# Fitting an antibody to a Streptomyces IPT/TIG domain

The surface this antibody Fv covers is a run of strands and neighbouring loops on an IPT/TIG domain-containing protein from Streptomyces. The strands offer a tyrosine, glutamates and a glycine-rich stretch, while the loops present leucine, arginine and methionine.

Target sequence: MMTMSLQIDSIDPAQGKQGDQVTLTGTLLRAQALRWGEEEWEEGQWEGGGSKPGEAEIYFTVPEGEGTIQVVAVNGDEQSNAVEFTYV

Starting antibody: VH: QVQLVQSGAEVKKPGASVKVSCKGSGYTFTDYDIHWVRQAPGQRLEWIGEIFPLISYAKYNQKFKGRVTLTVDISASTAYMELSSLRSEDTAVYYCARTGYYDDGNALDIWGQGTLVTVSS VL: DVVMTQSPLSLPVTPGEPASISCRSSQSRLPNILAKFLNWYLQKPGQSPQLLIYGASNRASGVPDRFSGSGSGTDFTLKISRVEAEDVGVYYCMQMLRKPPTFGQGTKVEIK

The two are predicted to dock like this:
Amino acid sequence: MMTMSLQIDSIDPAQGKQGDQVTLTGTLLRAQALRWGEEEWEEGQWEGGGSKPGEAEIYFTVPEGEGTIQVVAVNGDEQSNAVEFTYV
Amino acid sequence: QVQLVQSGAEVKKPGASVKVSCKGSGYTFTDYDIHWVRQAPGQRLEWIGEIFPLISYAKYNQKFKGRVTLTVDISASTAYMELSSLRSEDTAVYYCARTGYYDDGNALDIWGQGTLVTVSS
Amino acid sequence: DVVMTQSPLSLPVTPGEPASISCRSSQSRLPNILAKFLNWYLQKPGQSPQLLIYGASNRASGVPDRFSGSGSGTDFTLKISRVEAEDVGVYYCMQMLRKPPTFGQGTKVEIK
């Protein structure tokens, strides 16, 4: 079967503060890392669950930070589109 | 009727490998993930890994350190778990189970009958 | 790994009486989400596990209404309002939120 490209369909909420819960939804089953601004997290630094074949939800807690940052899912050299999160 | 039917019991020596099959029927095989879970005598259930048949992609419990390989044969509606470099503590009943998807959560809703793997010298 | 702790580990019950089993998670991050991925299984003697409760509180198809699940955050409970002989076996809670998914130690329910 063909490999589906990594894609982030949504980030919810798209703004918040340290300690808030965020959900990423998309074609994320193959994600091995998340890039949160300049930081990169390994799969063990978030929680996730499948919601439908090929689709996943990734859950995590917003770390300390500021400004608007980009979020990207990663598998080796493969990257998803970027979505933005804004600290408020 | 939805069911998962596993291959029969195996007796192996330390250092060998075992491959357990899990045939799904009564549903569209590629619509559901397959998990592998084992239960050693007197121990709690332990997750080994999962495979997403639609994309043939697997995730593993790091405890097994690359000793486990999960594969599927979509045309046969069958998932496989191969565990290598067997040790006596790998003696367990090995189960396959399917993920059920619900509005209010996910769960392993259908389980195979289990496959006893015994590792002894 | 997230540790799921069940209490009690052994539960002898007189038929017709209630039973209650607790399950606690060592992981407190994302307490609002854990319930969606908190499940209960019954393993009857000589059988594979069977799903009883998914999403902390939803009965699986065919499960009698004497079984109920509740809880939120990191603390969850399975209750059997009136234990019947067919309810004997080992009950496991399971979390599927954080990899690896993990199970409790099991609670052995038996008729005394």
């Amino acid at each position: 079967m063909m490999t589906m490209s990594l894609q982030i369909d949504s980030i919810d909420p798209a703004q918040g503060k340290q300690g808030d819960q965020v959900t990423l939804t998309g074609t994320l089953l193959r994600a091995q890392a998340l890039r949160w601004g300049e930081e990169e997290w390994e799969e063990g630094q978030w929680e996730g669950g499948g919601s439908k074949p090929g689709e996943a939800e990734i859950y995590f807690t917003v770390p300390e930070g500021e400004g608007t940052i980009q979020v990207v899912a990663v598998n080796g050299d493969e990257q998803s589109n970027a979505v933005e999160f804004t600290y408020v | 009727q939805v069911q998962l039917v596993q291959s029969g019991a195996e007796v192996k020596k330390p250092g060998a490998s075992v491959k357990v099959s899990c045939k799904g029927s009564g549903y569209t095989f590629t619509d559901y993930d397959i998990h592998w879970v084992r239960q050693a005598p007197g121990q709690r259930l332990e997750w080994i890994g999962e495979i997403f048949p639609l994309i043939s992609y697997a995730k593993y419990n790091q405890k097994f350190k690359g000793r486990v390989t999960l594969t599927v044969d979509i045309s046969a509606s069958t998932a496989y778990m191969e565990l290598s470099s067997l040790r006596s503590e790998d003696t367990a009943v090995y189960y396959c189970a399917r993920t059920g998807y619900y509005d209010d959560g996910n769960a392993l809703d259908i389980w195979g009958q289990g496959t006893l793997v015994t590792v002894s010298s | 790994d997230v540790v799921m702790t069940q209490s009690p580990l052994s539960l002898p019950v007189t038929p017709g009486e209630p039973a209650s089993i607790s399950c606690r998670s060592s992981q407190s991050r994302l307490p609002n989400i854990l319930a969606k991925f908190l499940n209960w299984y019954l393993q009857k003697p000589g059988q594979s596990p069977q799903l009883l409760i998914y999403g902390a509180s939803n009965r699986a198809s065919g499960v009698p209404d004497r079984f109920s699940g509740s809880g939120s955050g990191t603390d969850f409970t399975l209750k059997i309002s009136r234990v019947e002989a067919e309810d004997v076996g080992v009950y496991y809670c399971m979390q599927m939120l954080r990899k690896p998914p993990t199970f409790g130690q099991g609670t052995k329910v038996e008729i005394k």

Numbering is sequential along each chain, and residues without a heavy-chain or light-chain label belong to the target. All structures and binding effects here are predicted by computation, with none measured experimentally. Each mutant is built on and compared with the current lead, initially the starting antibody.

## CDR-H2 and the light-chain loops

What follows from heavy-chain I55→G, which removes a side chain resting against M4, L29 and R30? Predicted affinity is about the same, and the starting antibody stays. Glycine only grazes T3, but light-chain K99 gains a salt bridge with E43, which may offset the lost packing.

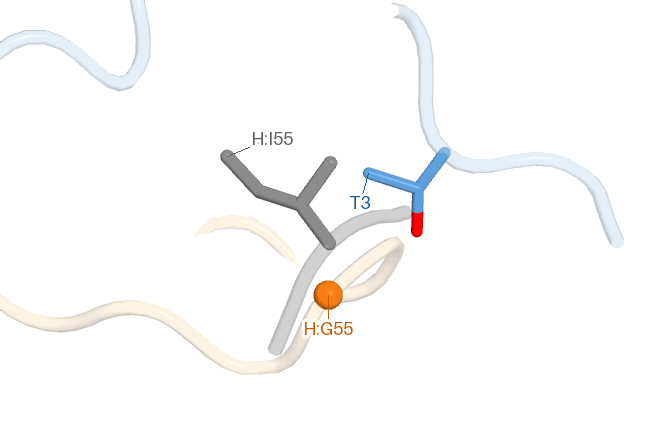
Heavy-chain I55→G near T3, with the old binder overlaid on the new pose, the old side chain gray, the new residue orange and target residues blue. Dashes in these pictures mark polar contacts in a single prediction; only those that persist from model to model count as bonds in the text.

How does light-chain K36→R + R98→H + P101→A fare? The lysine skims E57 and Y59, the arginine hydrogen-bonds to the G44 backbone and forms a salt bridge with E47, and the proline has no stable contact.

Predicted affinity increases, and this mutant becomes the current lead. Light-chain R36 forms a salt bridge with E57, light-chain H98 lies against E47 and hydrogen-bonds to it, and the alanine has no lasting contact. Engaging both glutamates may help, but contacts also shift elsewhere, and no single replacement can take the credit.

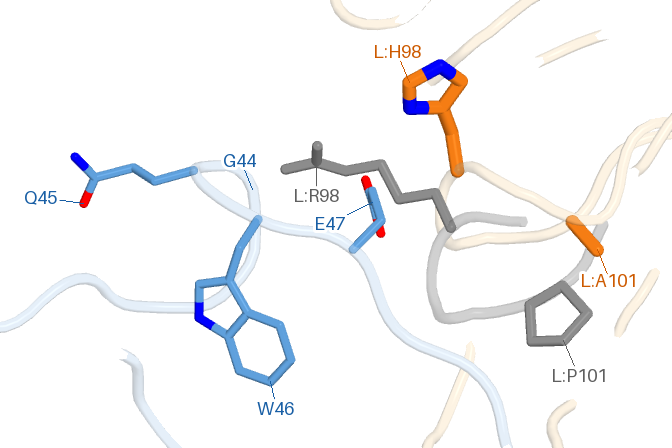
Light-chain R98→H + P101→A, shown with G44, Q45, W46 and E47.

## CDR-L1 and CDR-H1

Light-chain P31 only brushes Q21, so what does light-chain P31→G do? It leaves predicted affinity essentially unchanged and is not kept. Glycine brushes Q21 too, and losing the backbone hydrogen bond from light-chain R29 to T61 apparently costs little.

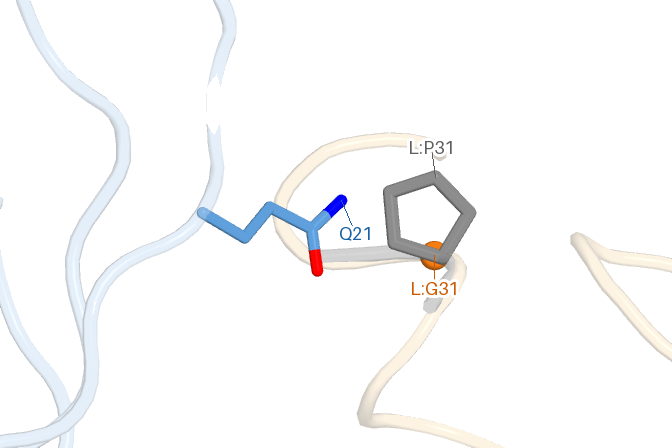
Light-chain P31→G beside Q21.

What about light-chain L30→F, where leucine nestles among Q21, E47, Y59 and F60? Predicted affinity holds steady, so leucine remains. The ring meets the same residues while nearby backbone hydrogen bonds to Q21 and T61 disappear, suggesting room for bulk but no net reward.

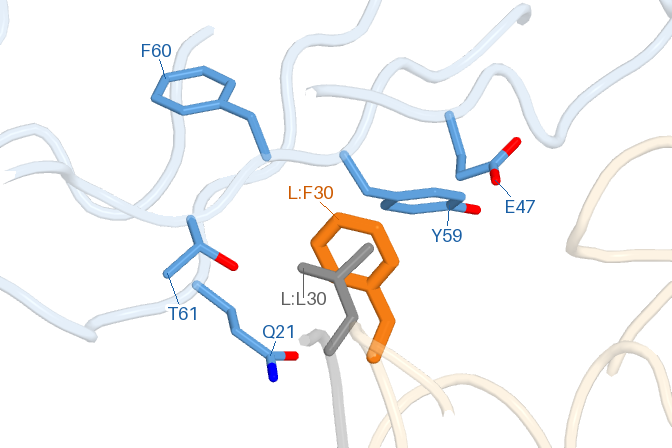
Light-chain L30→F among Q21, E47, Y59, F60 and T61.

Heavy-chain Y32 has no persistent target contact; what is the effect of heavy-chain Y32→S? There is little change in predicted affinity, and the current lead stands. Serine also finds no partner, which probably explains the indifference.

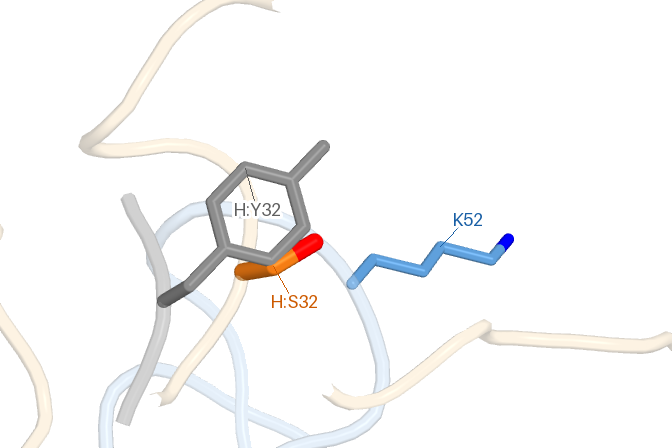
Heavy-chain Y32→S, shown with K52.

How does light-chain R29→L behave, given that the arginine hydrogen-bonds to the G44 backbone and, through its own backbone, to T61? Predicted affinity barely moves, and arginine is retained. Leucine keeps the T61 bond, which needs no particular side chain, and the G44 bond seems dispensable here.

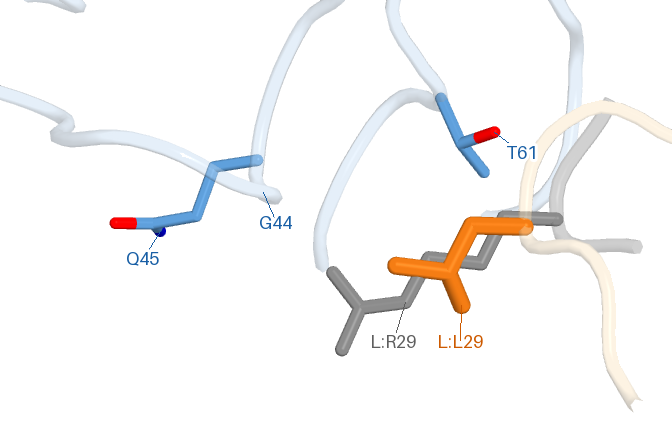
Light-chain R29→L near G44, Q45 and T61.

What happens when light-chain R36→K restores lysine at the salt bridge with E57? The mutant matches the current lead in predicted affinity and is set aside. Lysine makes the same bridge, so either positive side chain appears to serve, and this arginine alone is unlikely to explain the earlier gain.

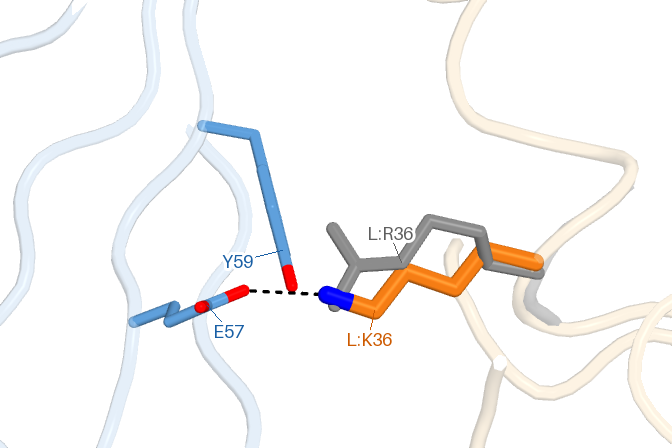
Light-chain R36→K beside E57 and Y59.

Light-chain F37 leans on Y59; what comes of adding a hydroxyl through light-chain F37→Y? Predicted affinity stays level, and phenylalanine remains. Tyrosine keeps the packing and adds a hydrogen bond to Y59, as does light-chain R36. Such bonds may only repay the cost of removing water from the polar groups.

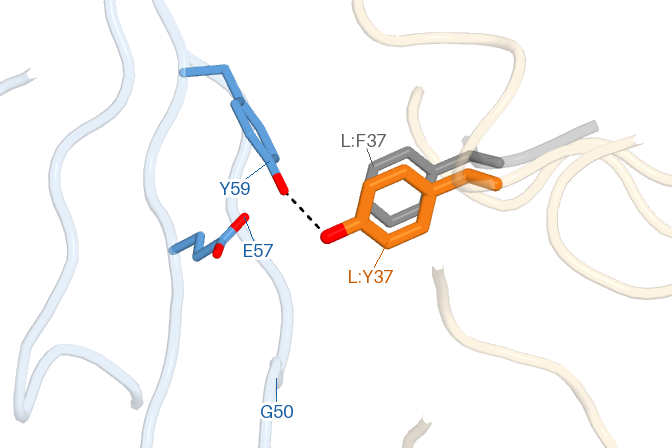
Light-chain F37→Y with G50, E57 and Y59.

## The CDR3 loops and their neighbours

What results from heavy-chain N106→L + light-chain N32→Y + light-chain L97→R? In that order, the original residues hydrogen-bond to the G50 backbone, hold Q21 by packing and a backbone hydrogen bond, and lie against E47 and Y59.

Predicted affinity decreases sharply, and the mutant is dropped. No reliable binding pose emerges, so its contacts cannot be read. Putting a long, charged side chain in the leucine's packing site is one possible cause, though the replacements are not separated.

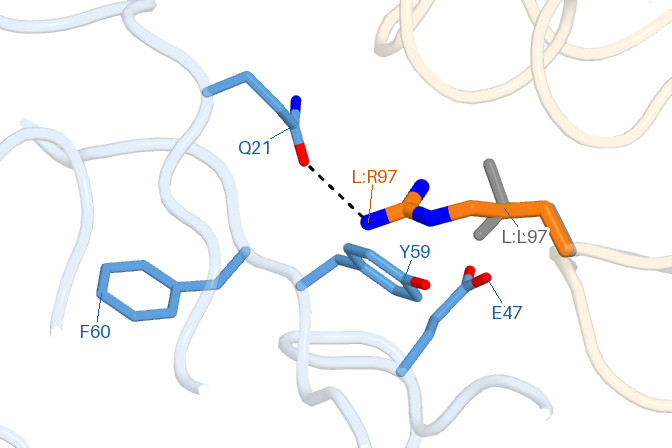
Light-chain L97→R with Q21, E47, Y59 and F60.

How does heavy-chain F52→L + heavy-chain N106→S + light-chain R36→F compare? Beforehand, the phenylalanine rests on L29, the asparagine bonds to the G50 backbone, and the arginine pairs with E57.

Here predicted affinity decreases, leaving the current lead in place. Leucine still meets L29, serine scarcely reaches G50, and the new phenylalanine has no steady partner. Losing the E57 salt bridge plausibly contributes, but so may either heavy-chain replacement.

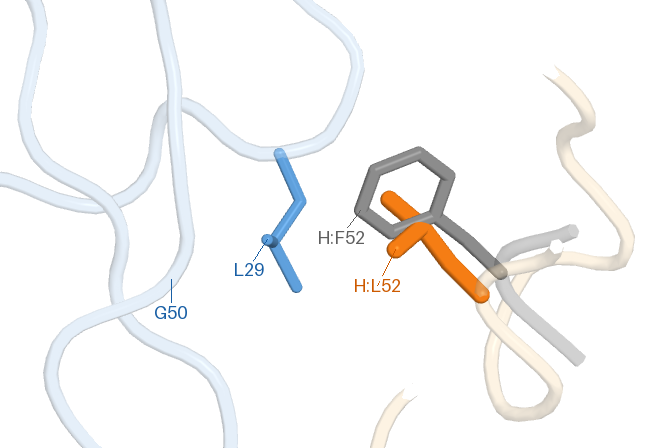
Heavy-chain F52→L, shown with L29 and G50.

And heavy-chain Y101→L + light-chain I33→M + light-chain L97→K? The tyrosine lies along G50, S51 and K52, the isoleucine touches Y59, and the leucine sits against E47 and Y59.

A large decrease in predicted affinity rules this mutant out, and it cannot be placed on the target with confidence. A positive charge again replaces light-chain L97, which casts suspicion there, although losing the tyrosine's flat ring could also matter.

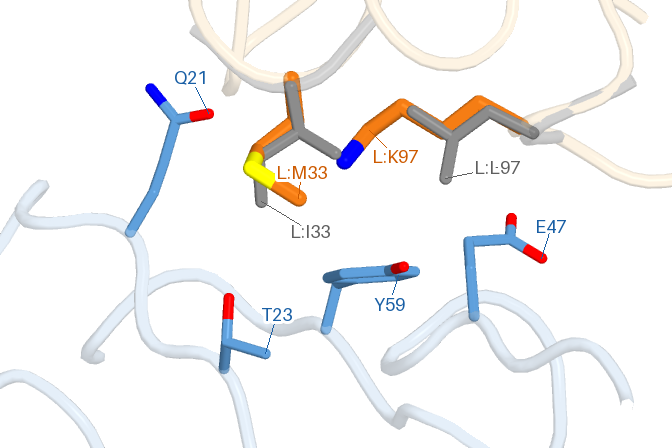
Light-chain L97→K + I33→M, overlaid on the earlier design's pose, with Q21, T23, E47 and Y59.

## CDR-H2 against the target's loops

Heavy-chain I55 now contacts M2, L29 and R30; what does heavy-chain I55→M change? Predicted affinity is much the same, so isoleucine stays. Methionine keeps L29 and R30 but loses M2, a contact that seems to matter little.

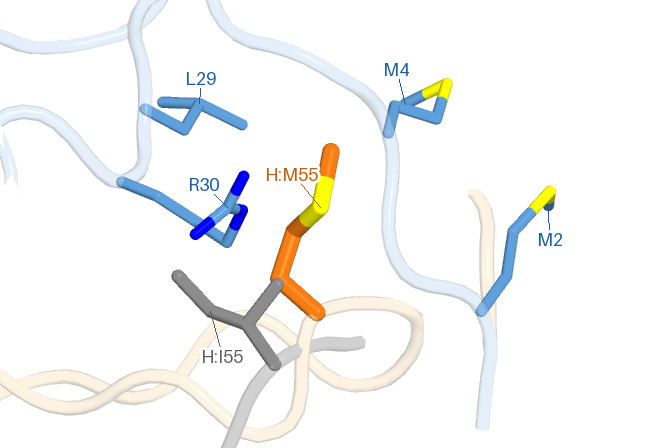
Heavy-chain I55→M among M2, M4, L29 and R30.

What if heavy-chain I55→V shortens that same side chain by a carbon? Predicted affinity increases, and valine enters the current lead. It sits against L29 and R30 and touches M4 in place of M2. A compact branched group may fit better, but since glycine and methionine each match isoleucine, the contacts do not fully explain the gain.

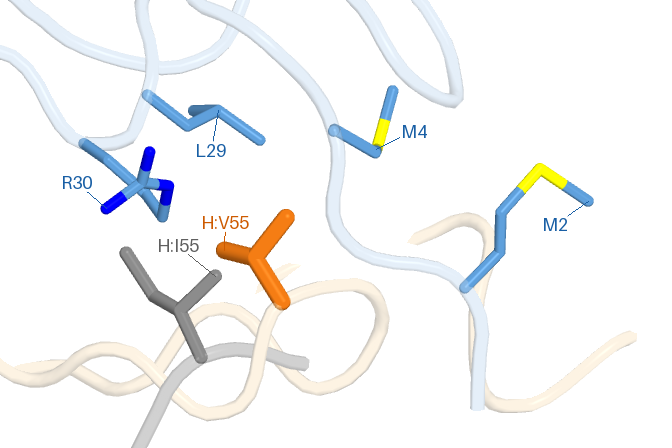
Heavy-chain I55→V among M2, M4, L29 and R30.

## CDR-L1 beside Q21 and E47

How does light-chain P31→A turn out, with the proline making only glancing contact with Q21? The result is an increase in predicted affinity, and alanine is carried forward. It has no stable contact itself, but Q21 now meets light-chain I33, losing its packing with light-chain L30 and its hydrogen bond with light-chain N32. The loop may settle differently; glycine gives no such gain, so removing proline seems insufficient by itself.

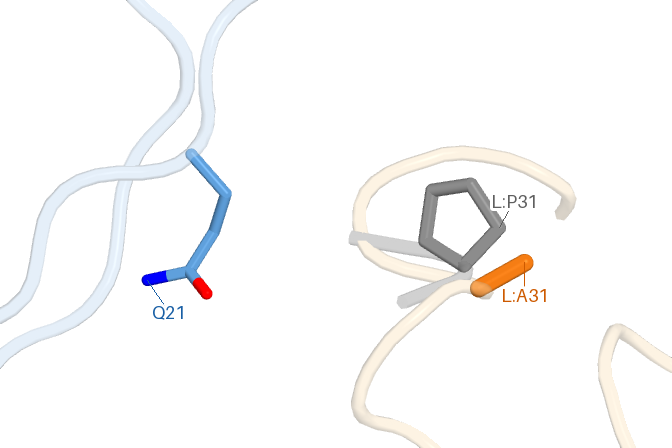
Light-chain P31→A near Q21.

What does light-chain R29→L do in this background, where the arginine bonds to the G44 backbone and forms a salt bridge with E47? Predicted affinity decreases, so arginine stays. Leucine makes no lasting contact, although neighbours regain contacts with Q21. The same replacement is neutral earlier, when there is no such bridge to lose, suggesting that the charge pair now matters.

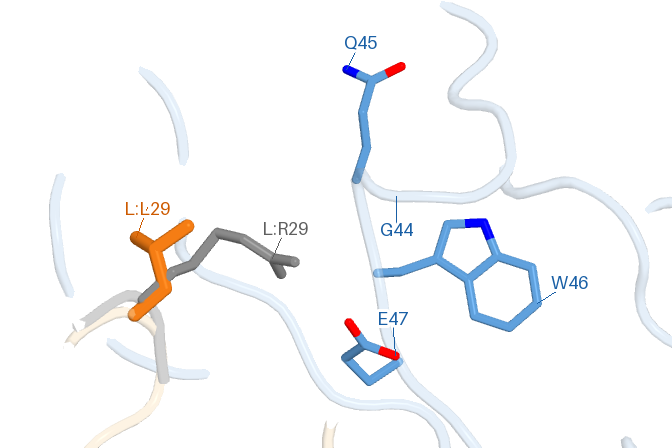
Light-chain R29→L with G44, Q45, W46 and E47.

## Across the strands and adjoining loops

What is the effect of heavy-chain N106→I on a residue that hydrogen-bonds to the G50 backbone? Predicted affinity is roughly unchanged, and asparagine is kept. Isoleucine merely skirts G50 and S51, so the bond appears optional and its loss an unlikely explanation for the earlier decreases.

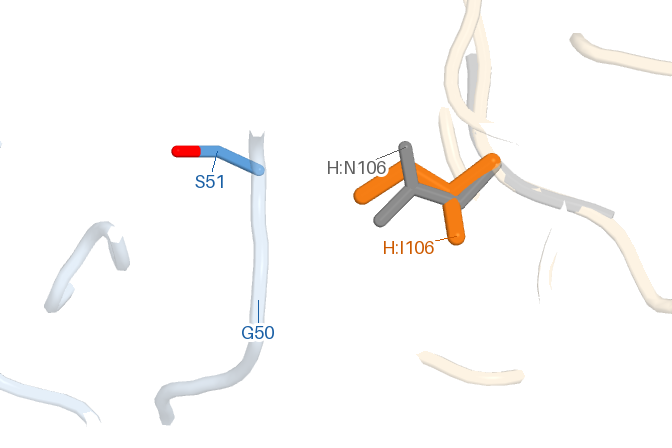
Heavy-chain N106→I beside G50 and S51.

Light-chain L97 presses against E47 and Y59; what follows from light-chain L97→H alone? Predicted affinity decreases steeply, and the mutant is discarded. No trustworthy pose remains to inspect. Together with the arginine and lysine mutants, this suggests that the site needs nonpolar packing that polar side chains cannot supply.

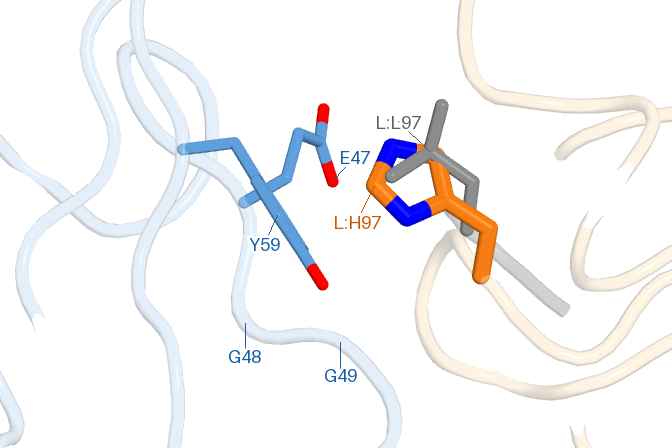
Light-chain L97→H with E47, G48, G49 and Y59.

How does heavy-chain F52→L + heavy-chain V55→T + light-chain R36→K perform? The phenylalanine contacts L29, the valine meets M4, L29 and R30, and the arginine pairs with E57.

Predicted affinity decreases greatly, and the current lead stands. Leucine keeps L29 and lysine keeps the salt bridge, but threonine retains only R30, and heavy-chain L54 loses M4. Since the lysine replacement is neutral alone in an earlier background, the heavy-chain pair is the likelier cause, perhaps by shrinking a nonpolar patch and placing a hydroxyl in it.

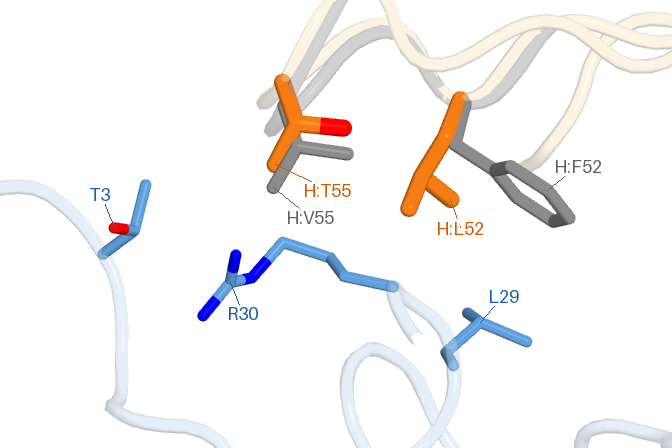
Heavy-chain V55→T + F52→L near T3, L29 and R30, with the old binder overlaid on the new pose.

## The whole interface

The best design carries heavy-chain I55→V and light-chain P31→A + K36→R + R98→H + P101→A. Its predicted affinity is far above that of the starting antibody, and its interface is modelled with confidence.

Final antibody: VH: QVQLVQSGAEVKKPGASVKVSCKGSGYTFTDYDIHWVRQAPGQRLEWIGEIFPLVSYAKYNQKFKGRVTLTVDISASTAYMELSSLRSEDTAVYYCARTGYYDDGNALDIWGQGTLVTVSS VL: DVVMTQSPLSLPVTPGEPASISCRSSQSRLANILARFLNWYLQKPGQSPQLLIYGASNRASGVPDRFSGSGSGTDFTLKISRVEAEDVGVYYCMQMLHKPATFGQGTKVEIK

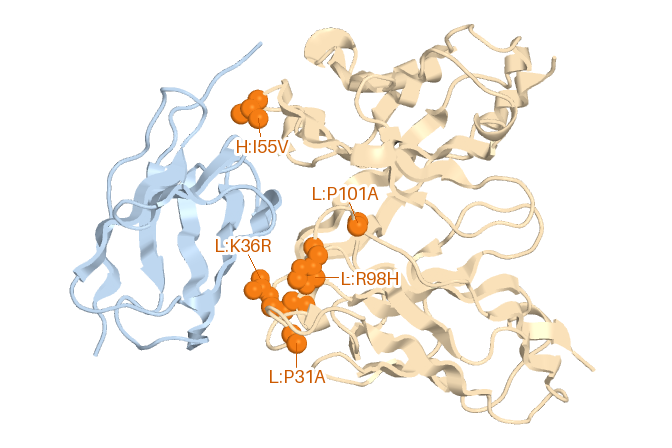
The final complex, with the target pale blue, the binder pale orange and side chains that differ from the start as orange spheres.

The predictions favor nonpolar packing around Y59, supplied by light-chain L30, I33, F37 and especially L97. They also favor partners for the nearby glutamates: arginine or lysine at light-chain 36 for E57, and light-chain R29, accompanied by light-chain H98, for E47. Alanine suits light-chain 31, probably through loop shape.

Against M4, L29 and R30, valine is the best residue tried at heavy-chain 55, alongside heavy-chain F52. That ring and heavy-chain Y101, which covers the glycine-rich strand, seem prudent to keep, although neither is tested alone.

The predictions argue against polar or charged residues at light-chain 97, against removing positive charges that pair with glutamates, and against making the CDR-H2 patch both smaller and more polar. Extra bulk or an added hydrogen bond beside Y59 brings no predicted gain by itself.